# Reading an antibody interface on a DUF1659 protein

The starting design is an antibody Fv that sits against a helical face and neighbouring strands of its target, a DUF1659 domain-containing protein from Eubacteriales. The heavy-chain loops supply most of the contact, largely through hydrophobic side chains, while light CDR-L3 adds a leucine and a salt bridge. All structures and binding outcomes here are predicted by a model, not measured.

Target sequence: MSINSTHAETAMVVRYQTGLNAEGLPLTRQKSLAKVKESAAIEEVYAVATALFSLLEYPIVEIRRNSSYILTEE

Starting design: VH: QVQLVQSGAEVKKPGASVKVSCKASGYTSGASTINWMRQAPGQGLEWMGWIIILVEFTKYADKFQGRVTFTLDTSISTAYMELSRLRSDDTAVYYCARSKNLPLPLDYWGQGTLVTVSS VL: DVVMTQSPLSLPVTLGQPASISCRSSQSLVNRNGNTLLHWYLQKPGQSPQLLIYKASNRFSGVPDRFSGSGSGTDFTLKISRVEAEDVGVYYCMQTAKLPPTFGQGTKLEIK

Backbone model:
Amino acid sequence: MSINSTHAETAMVVRYQTGLNAEGLPLTRQKSLAKVKESAAIEEVYAVATALFSLLEYPIVEIRRNSSYILTEE
Amino acid sequence: QVQLVQSGAEVKKPGASVKVSCKASGYTSGASTINWMRQAPGQGLEWMGWIIILVEFTKYADKFQGRVTFTLDTSISTAYMELSRLRSDDTAVYYCARSKNLPLPLDYWGQGTLVTVSS
Amino acid sequence: DVVMTQSPLSLPVTLGQPASISCRSSQSLVNRNGNTLLHWYLQKPGQSPQLLIYKASNRFSGVPDRFSGSGSGTDFTLKISRVEAEDVGVYYCMQTAKLPPTFGQGTKLEIK
Repeated sequence: MSINSTHAETAMVVRYQTGLNAEGLPLTRQKSLAKVKESAAIEEVYAVATALFSLLEYPIVEIRRNSSYILTEE
Repeated sequence: QVQLVQSGAEVKKPGASVKVSCKASGYTSGASTINWMRQAPGQGLEWMGWIIILVEFTKYADKFQGRVTFTLDTSISTAYMELSRLRSDDTAVYYCARSKNLPLPLDYWGQGTLVTVSS
Repeated sequence: DVVMTQSPLSLPVTLGQPASISCRSSQSLVNRNGNTLLHWYLQKPGQSPQLLIYKASNRFSGVPDRFSGSGSGTDFTLKISRVEAEDVGVYYCMQTAKLPPTFGQGTKLEIK
């Protein structure tokens, strides 16, 4: 039995700071930006995220690239 | 070298919508943005928004929020700007232009598309 | 929004003479990387704008060396050392340091 893996989608997911809570700890949110090419260079993904959120004036906590795949039997 | 070619002039009635295309040739990376500006007759340039090619993320100027939509068709290297509920003061030349990376300048511009809104 | 104020708005110049255009911003245009995100464009009659100077002082490819840009922070100047007939048009400064990007009002350069 042989299983194929086919790319479905890739998203850039950015966690960013929106403020502080009562104890002075960061409040964060995530933004998922879909339709990233599977072959996009990680440097390109990182550069876009940092430039975008700098202009939006939100500090970035982390940047993820999430890819999903469809598994099928041959 | 990048070249941007826009669709031809349009005449519309108030209340209609218009969709302007902007086809890019030459290399454009996913980090690039396509920006849309307009220029009413005898007036200066006004930024309408941009779309980031890599993720199809849009930012619209507040004035146009709710009336404008930017889309991409990457298979034909074409960006689109659709403006709805047209008014006579939407009469302007509409430009697309590329920025290589945020926040870099608009280095290549389309030839412009005249949209005339009259009854 | 960052307000960009150009002066003069109209600039008649004699051929072969220098010209100078001022642009002031309501906020600093220096980003945290130290880049000054102020750019200059020329829109010749009947044409789309074309980039002349980016990041305050860098000439774009193909732009003659009679064009130069200078300035820092909030005050910027575009200079043309010797005006030629092909330099006629409207000059715009533009900032890309803050959202939304904004343009100056334009300076119309014409030959007197």

Numbering runs sequentially along each chain, with no antibody scheme applied. Each mutant is built on the working design, the best one so far, and compared with it. Edits carry forward only when the mutant ranks higher.

## The heavy-chain loops

Heavy Val55 rests against target Leu33 and Val36, and heavy Glu56 forms a salt bridge with target Lys35. How should a mutant with heavy V55W and E56W rank against the starting design?

Below it, by prediction. No reliable pose emerges. Two bulky indoles may crowd the loop, and the charge that paired with the lysine is gone, but the effects cannot be separated.

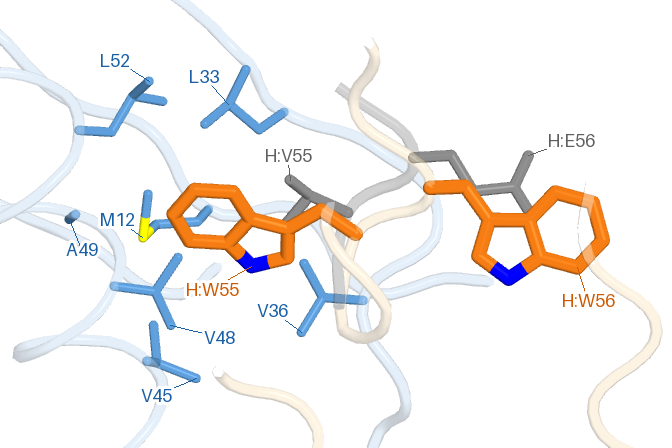
Heavy V55W and E56W, with old side chains gray and new ones orange, near target residues in blue, including Leu33, Val36 and Val48. In every panel, a dashed line is a polar contact in that particular model; the text counts only contacts that most of the models share.

Heavy Phe57 touches target Lys31, Leu33 and Leu52, while heavy Leu102 lies against target Ala51, Leu52 and Leu55. Do heavy F57A and L102I make a weaker binder?

Yes, a far weaker one is predicted, with no dependable placement. Removing a ring and shifting a branch point may together disturb the packing around target Leu52.

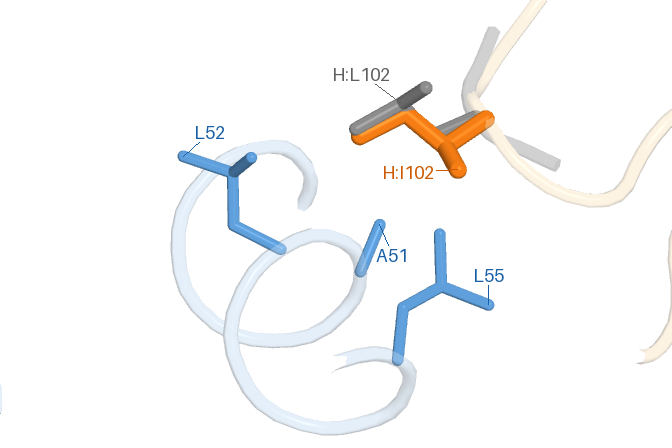
Heavy L102I beside target Ala51, Leu52 and Leu55.

Heavy Gly30 hydrogen-bonds through its backbone to target Glu44, and heavy Pro103 meets target Leu55. How would binding shift with heavy G30L and P103L?

It is predicted to strengthen, and both edits enter the working design. Heavy Leu30 keeps the bond and covers target Lys37, Ala40 and Glu44, while heavy Leu103 spans target Ala51, Ser54 and Leu55. The backbones of heavy Ile53 and Leu54 gain hydrogen bonds to target Lys37, although heavy Ile52 loses target Leu52. Extra buried surface and a better-seated CDR-H2 probably help, with neither edit's share known.

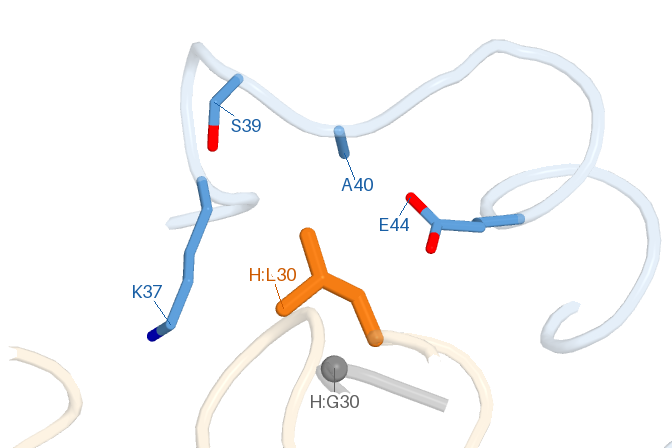
Heavy G30L with target Lys37, Ser39, Ala40 and Glu44.

Heavy Ser29 now hydrogen-bonds to target Glu44, and heavy Phe57 leans on target Leu33. Where should heavy S29Y with F57N rank?

Far below the working design in predicted binding. The pose is uncertain, but tyrosine probably cannot reproduce serine's short-reach bond, and polar asparagine may suit a leucine neighbour poorly.

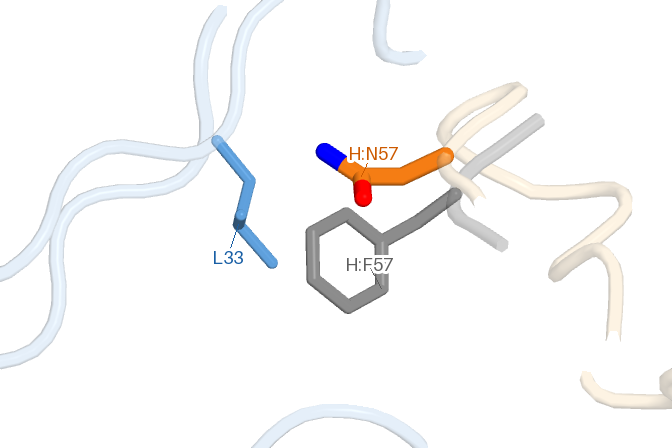
Heavy F57N next to target Leu33.

## The light-chain rim and CDR-H2

Light Arg32 only grazes target Glu57. Does light R32G weaken binding?

No, predicted binding is about the same. Glycine makes no lasting contact, suggesting that the arginine contributes little in this design. The working design keeps it nonetheless.

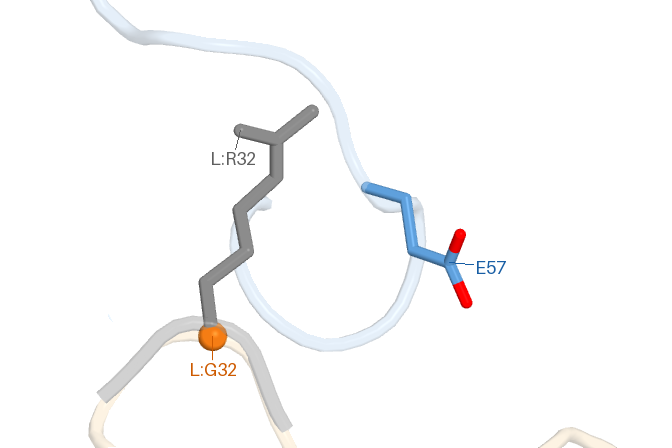
Light R32G near target Glu57.

Heavy Ile53 bonds through its backbone to target Lys37, and light Asn31 brushes target Ser54. How would binding respond to heavy I53V and light N31S?

It is expected to stay roughly level, so neither is adopted. Heavy Val53 retains the bond, as a similar residue can when the backbone does the work. Light Ser31 has no steady partner, and heavy Leu54 loses target Glu44 at no apparent cost.

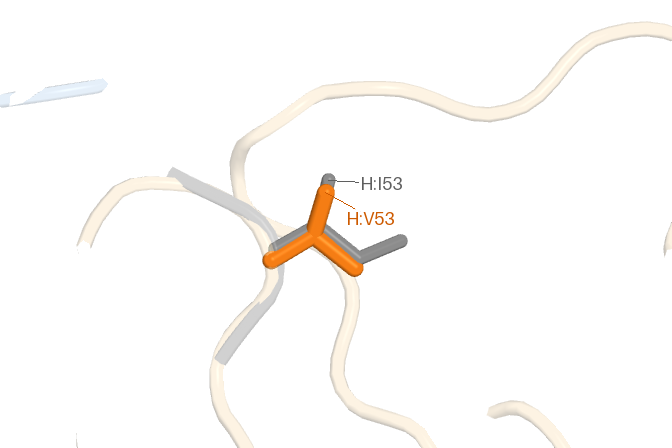
Heavy I53V, with no target residue close enough to be drawn.

Heavy Ile52 sits against target Val48. How should heavy I52M rank against the working design?

Lower, the model predicts. Methionine only skims target Val48 and Leu52, and heavy Leu54 loses contact with target Ala40 and Glu44. The stiffer, branched isoleucine may brace the loop better.

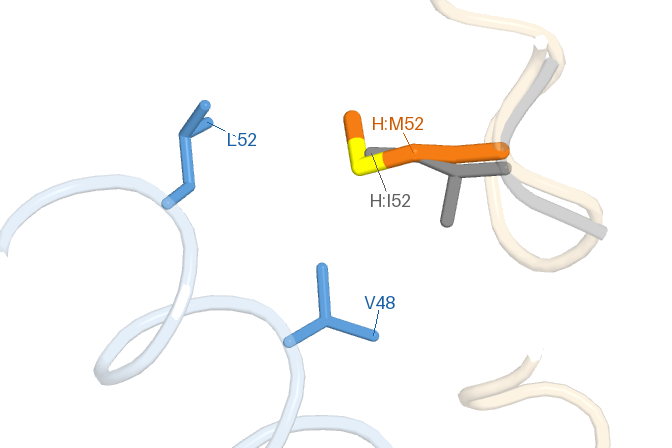
Heavy I52M with target Val48 and Leu52.

Heavy Leu54 nestles among target Val36, Ala40, Glu44, Val45 and Val48, and shares a backbone hydrogen bond with target Lys37. Heavy Phe57 touches target Leu33. Do heavy L54W and F57I weaken the binder?

Yes, greatly, in the prediction. The model cannot settle on a pose. Tryptophan may be too large for the leucine's niche, though the second edit could also contribute.

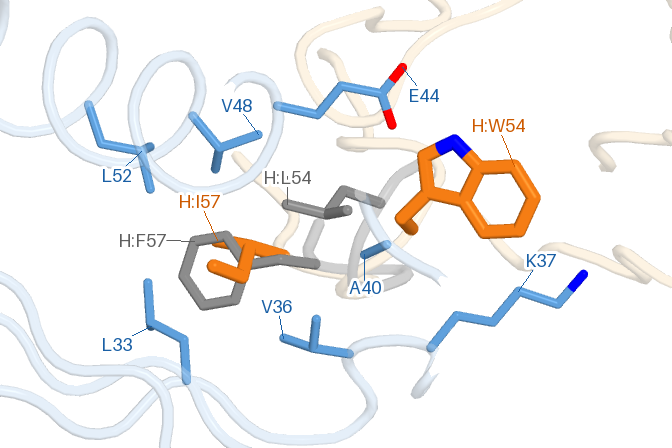
Heavy L54W and F57I among target residues including Leu33, Val36, Ala40 and Val48.

Light Leu99 contacts target Leu55. What would light L99I do to binding?

Little change is predicted, and leucine stays. The isomer makes the same contact, while light Arg32 gains a hydrogen bond to the backbone of target Glu57. Either hydrophobic shape seems to serve.

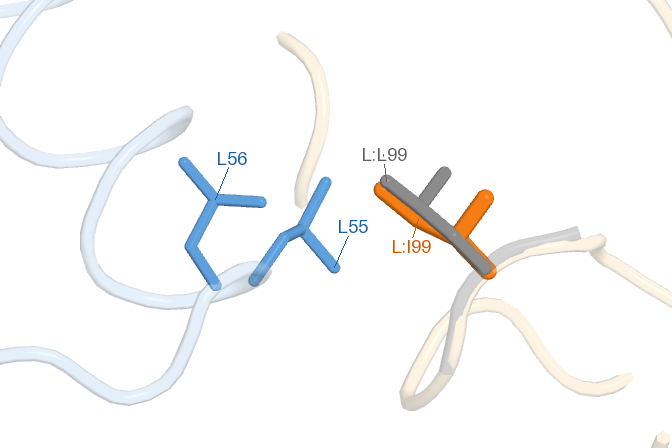
Light L99I beside target Leu55 and Leu56.

Heavy Trp50 lies against target Leu52. Where should heavy W50I rank?

Far below the working design, as computed. Isoleucine makes no steady target contact, and heavy Leu54 loses target Glu44, though light Arg32 again bonds to the backbone of target Glu57. Those last two changes also accompany the neutral light L99I, so the missing indole is the likelier cause, through lost reach or lost support for nearby loops.

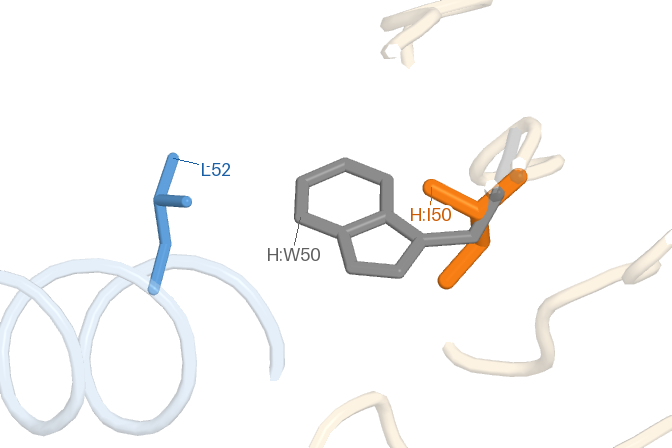
Heavy W50I near target Leu52.

## The target's strands and flanking loops

Heavy Val55 touches target Val36, and light Ala97 just reaches target Leu55. Do heavy V55M and light A97S make a weaker binder?

No, a stronger one is predicted, and both edits are kept. Heavy Met55 extends across target Met12, Leu33 and Val36, while light Ser97 remains marginal. Heavy Leu54 loses target Glu44, and heavy Glu56 loses a salt bridge to target Lys37. Methionine's reach onto the hydrophobic strands is a plausible explanation, although this pair does not isolate it.

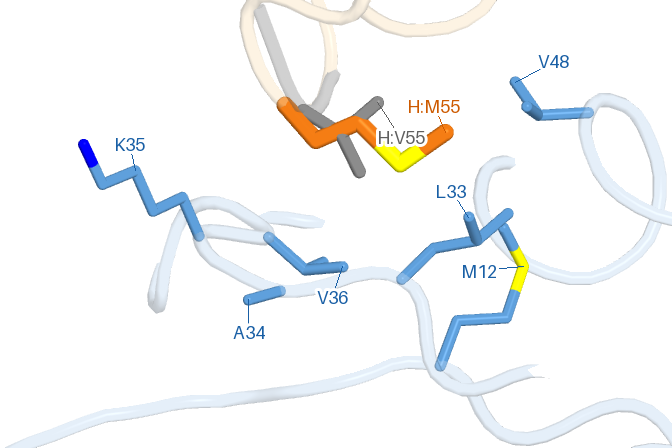
Heavy V55M with target residues including Met12, Leu33 and Val36.

Heavy Leu54 still fits among target Val36, Ala40, Val45 and Val48 and bonds to target Lys37. Light Asn31 grazes target Ser54 and Glu57. How would binding shift with heavy L54H and light N31A?

It is predicted to weaken sharply, leaving no trustworthy pose. A polar ring probably suits this greasy niche poorly. Serine is tolerated at light position 31, which points toward the histidine without proving it responsible.

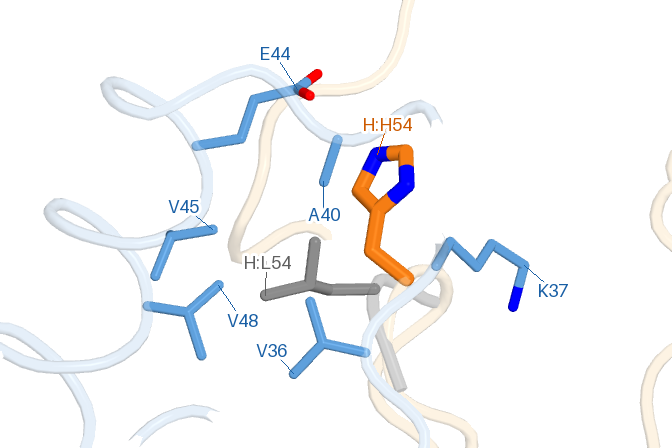
Heavy L54H, laid onto the earlier design's pose, with target residues including Val36, Ala40, Val45 and Val48.

Heavy Ala31 lightly brushes target Glu44, Ala47 and Val48, and heavy Met55 covers target Met12, Leu33 and Val36. How should heavy A31L with M55F rank?

Far lower in predicted binding. Yet heavy Leu31 presses on target Glu44 and Val48, heavy Phe55 adds target Val48, and other CDR-H2 residues gain contacts. Meanwhile heavy Ser29 loses its bond to target Glu44, and heavy Leu30 leaves target Lys37 and Ala40. The added bulk may unseat CDR-H1, so new contacts need not mean a better fit.

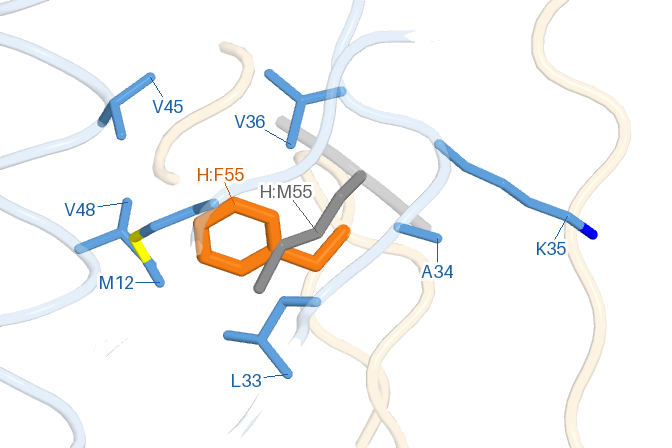
Heavy M55F with target residues including Met12, Leu33, Val36 and Val48.

Heavy Asn101 skims target Ala47 and Ala51. Light Arg32 now hydrogen-bonds with target Glu57 and rests against it and target Pro59. Do heavy N101T and light R32S weaken binding?

Yes, the model expects so. Heavy Thr101 has no steady contact, and light Ser32 only brushes target Ser54. Heavy Leu103 loses that same target serine, while heavy Ala31 gains target Glu44. The arginine may matter more now that it is engaged, but since glycine is tolerated there earlier, the threonine could equally be at fault.

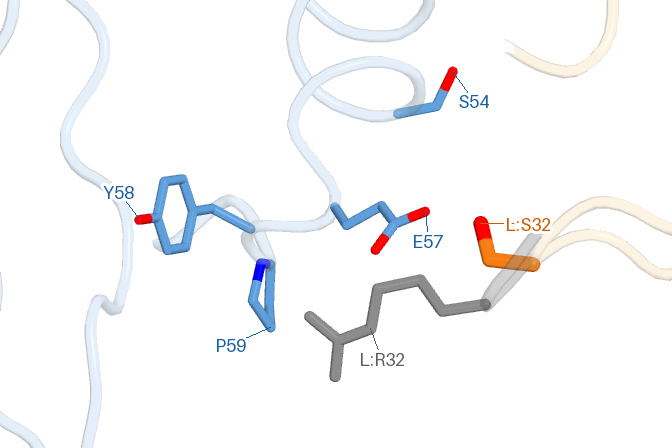
Light R32S with target Ser54, Glu57, Tyr58 and Pro59.

Heavy Leu30 covers target Lys37, Ala40 and Glu44, and heavy Met55 reaches target Met12, Leu33 and Val36. How would binding move with the reversions heavy L30G and M55V?

It is predicted to weaken. Heavy Gly30 keeps only its backbone bond, and heavy Val55 touches only target Leu33. Both CDR-H2 backbone bonds to target Lys37 vanish, as does the heavy Ser29 bond, although heavy Thr74 gains one to that lysine. Together the longer side chains appear to help seat the loops.

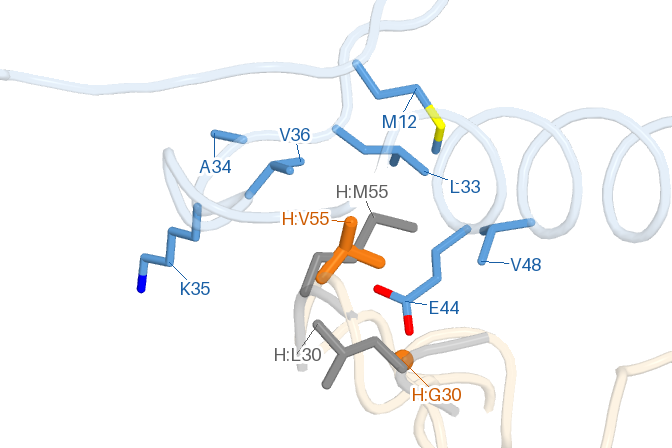
Heavy M55V and L30G with target residues including Met12, Leu33, Val36 and Glu44.

## CDR-H2 and CDR-H3 along the hydrophobic face

Heavy Phe57 still leans on target Leu33. Where should heavy F57L rank against the working design?

Above it, by prediction, and the edit is kept. Heavy Leu57 itself merely grazes target Leu52, but heavy Met55 gains target Val48 and heavy Glu56 regains its salt bridge to target Lys37. Heavy Ser29 loses its bond to target Glu44. A smaller hydrophobic side chain may let its neighbours settle closer.

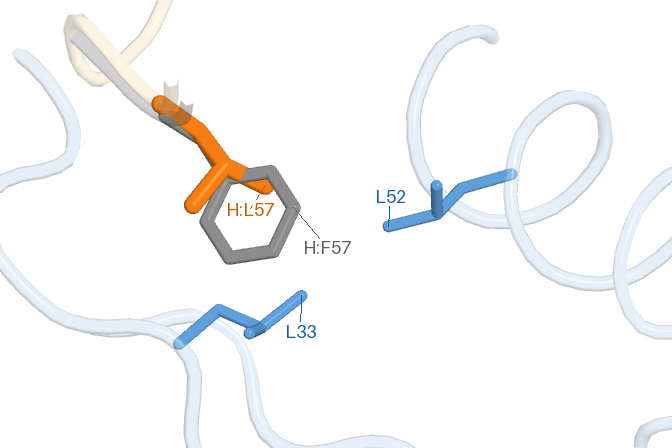
Heavy F57L with target Leu33 and Leu52.

Heavy Ile53 holds its backbone bond to target Lys37, and heavy Met55 contacts target Met12, Leu33, Val36 and Val48. Do heavy I53R and M55I make a weaker binder?

Yes, weaker binding is predicted. Heavy Arg53 loses the bond and scarcely meets the lysine, while heavy Ile55 retains only target Leu33 and Val36. Shorter reach and a positive charge near a lysine could each contribute.

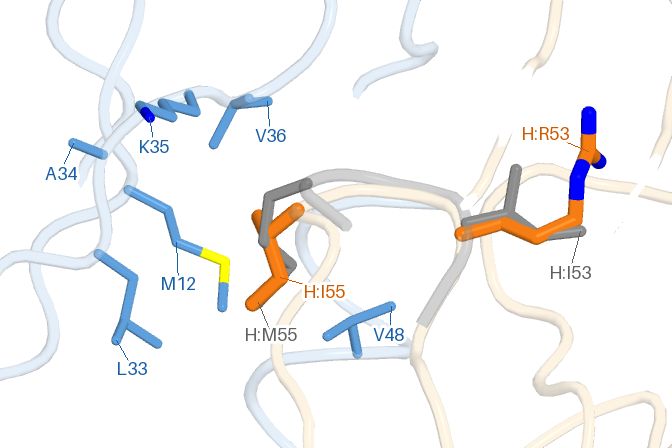
Heavy M55I and I53R with target residues including Met12, Leu33, Val36 and Val48.

Heavy Leu103 lies across target Ala51, Ser54 and Leu55, with heavy Ile53 bonded to target Lys37 as before. How would binding shift with heavy I53T and L103F?

It is expected to fall steeply. With no credible pose, contacts cannot explain why. The rigid ring may crowd the helix, or threonine may unsettle CDR-H2.

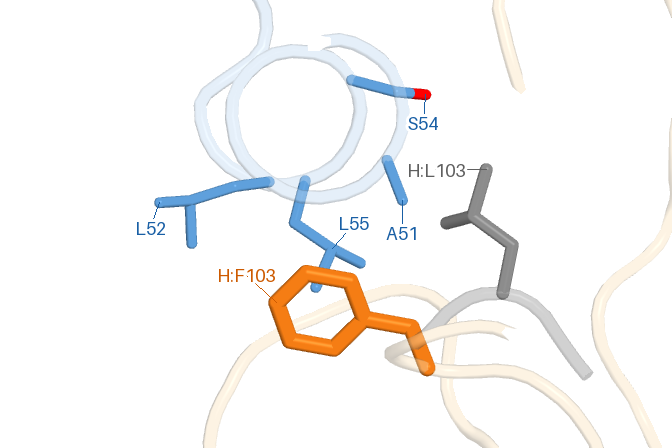
Heavy L103F, laid onto the earlier design's pose, with target Ala51, Leu52, Ser54 and Leu55.

## The whole interface

The best design carries heavy G30L, V55M, F57L and P103L with light A97S, and its predicted binding is far better than that of the start.

Final design: VH: QVQLVQSGAEVKKPGASVKVSCKASGYTSLASTINWMRQAPGQGLEWMGWIIILMELTKYADKFQGRVTFTLDTSISTAYMELSRLRSDDTAVYYCARSKNLLLPLDYWGQGTLVTVSS VL: DVVMTQSPLSLPVTLGQPASISCRSSQSLVNRNGNTLLHWYLQKPGQSPQLLIYKASNRFSGVPDRFSGSGSGTDFTLKISRVEAEDVGVYYCMQTSKLPPTFGQGTKLEIK

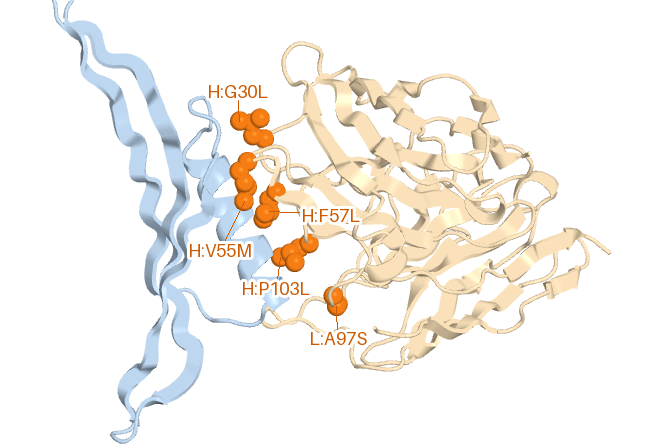
The final complex, with the target pale blue, the binder pale orange and side chains that differ from the start as orange spheres.

The predictions favor medium-sized, nonaromatic hydrophobic side chains across the centre of this site. Heavy Leu102 and Leu103 cover the helix around target Ala51 and Leu55, helped by leucine or isoleucine at light position 99. Heavy Ile52 and Leu54 meet target Val48, flexible heavy Met55 reaches the strands, and heavy Leu30 covers target Lys37 and Ala40. At heavy position 57, leucine is preferred to phenylalanine. Heavy Trp50 is the aromatic worth keeping, even though it is not among the final design's firm contacts.

Polar anchors flank this patch. Target Lys37 takes backbone bonds from heavy Ile53 and Leu54 and a salt bridge from heavy Glu56, while target Glu57 pairs with light Lys98 and touches light Arg32.

The predictions argue against isoleucine at heavy position 50 and methionine at heavy position 52. Less certainly, because the evidence comes from paired edits, they disfavor rings at heavy positions 54, 55 and 103, shorter side chains at heavy position 55, and polar ones at heavy positions 53 and 57.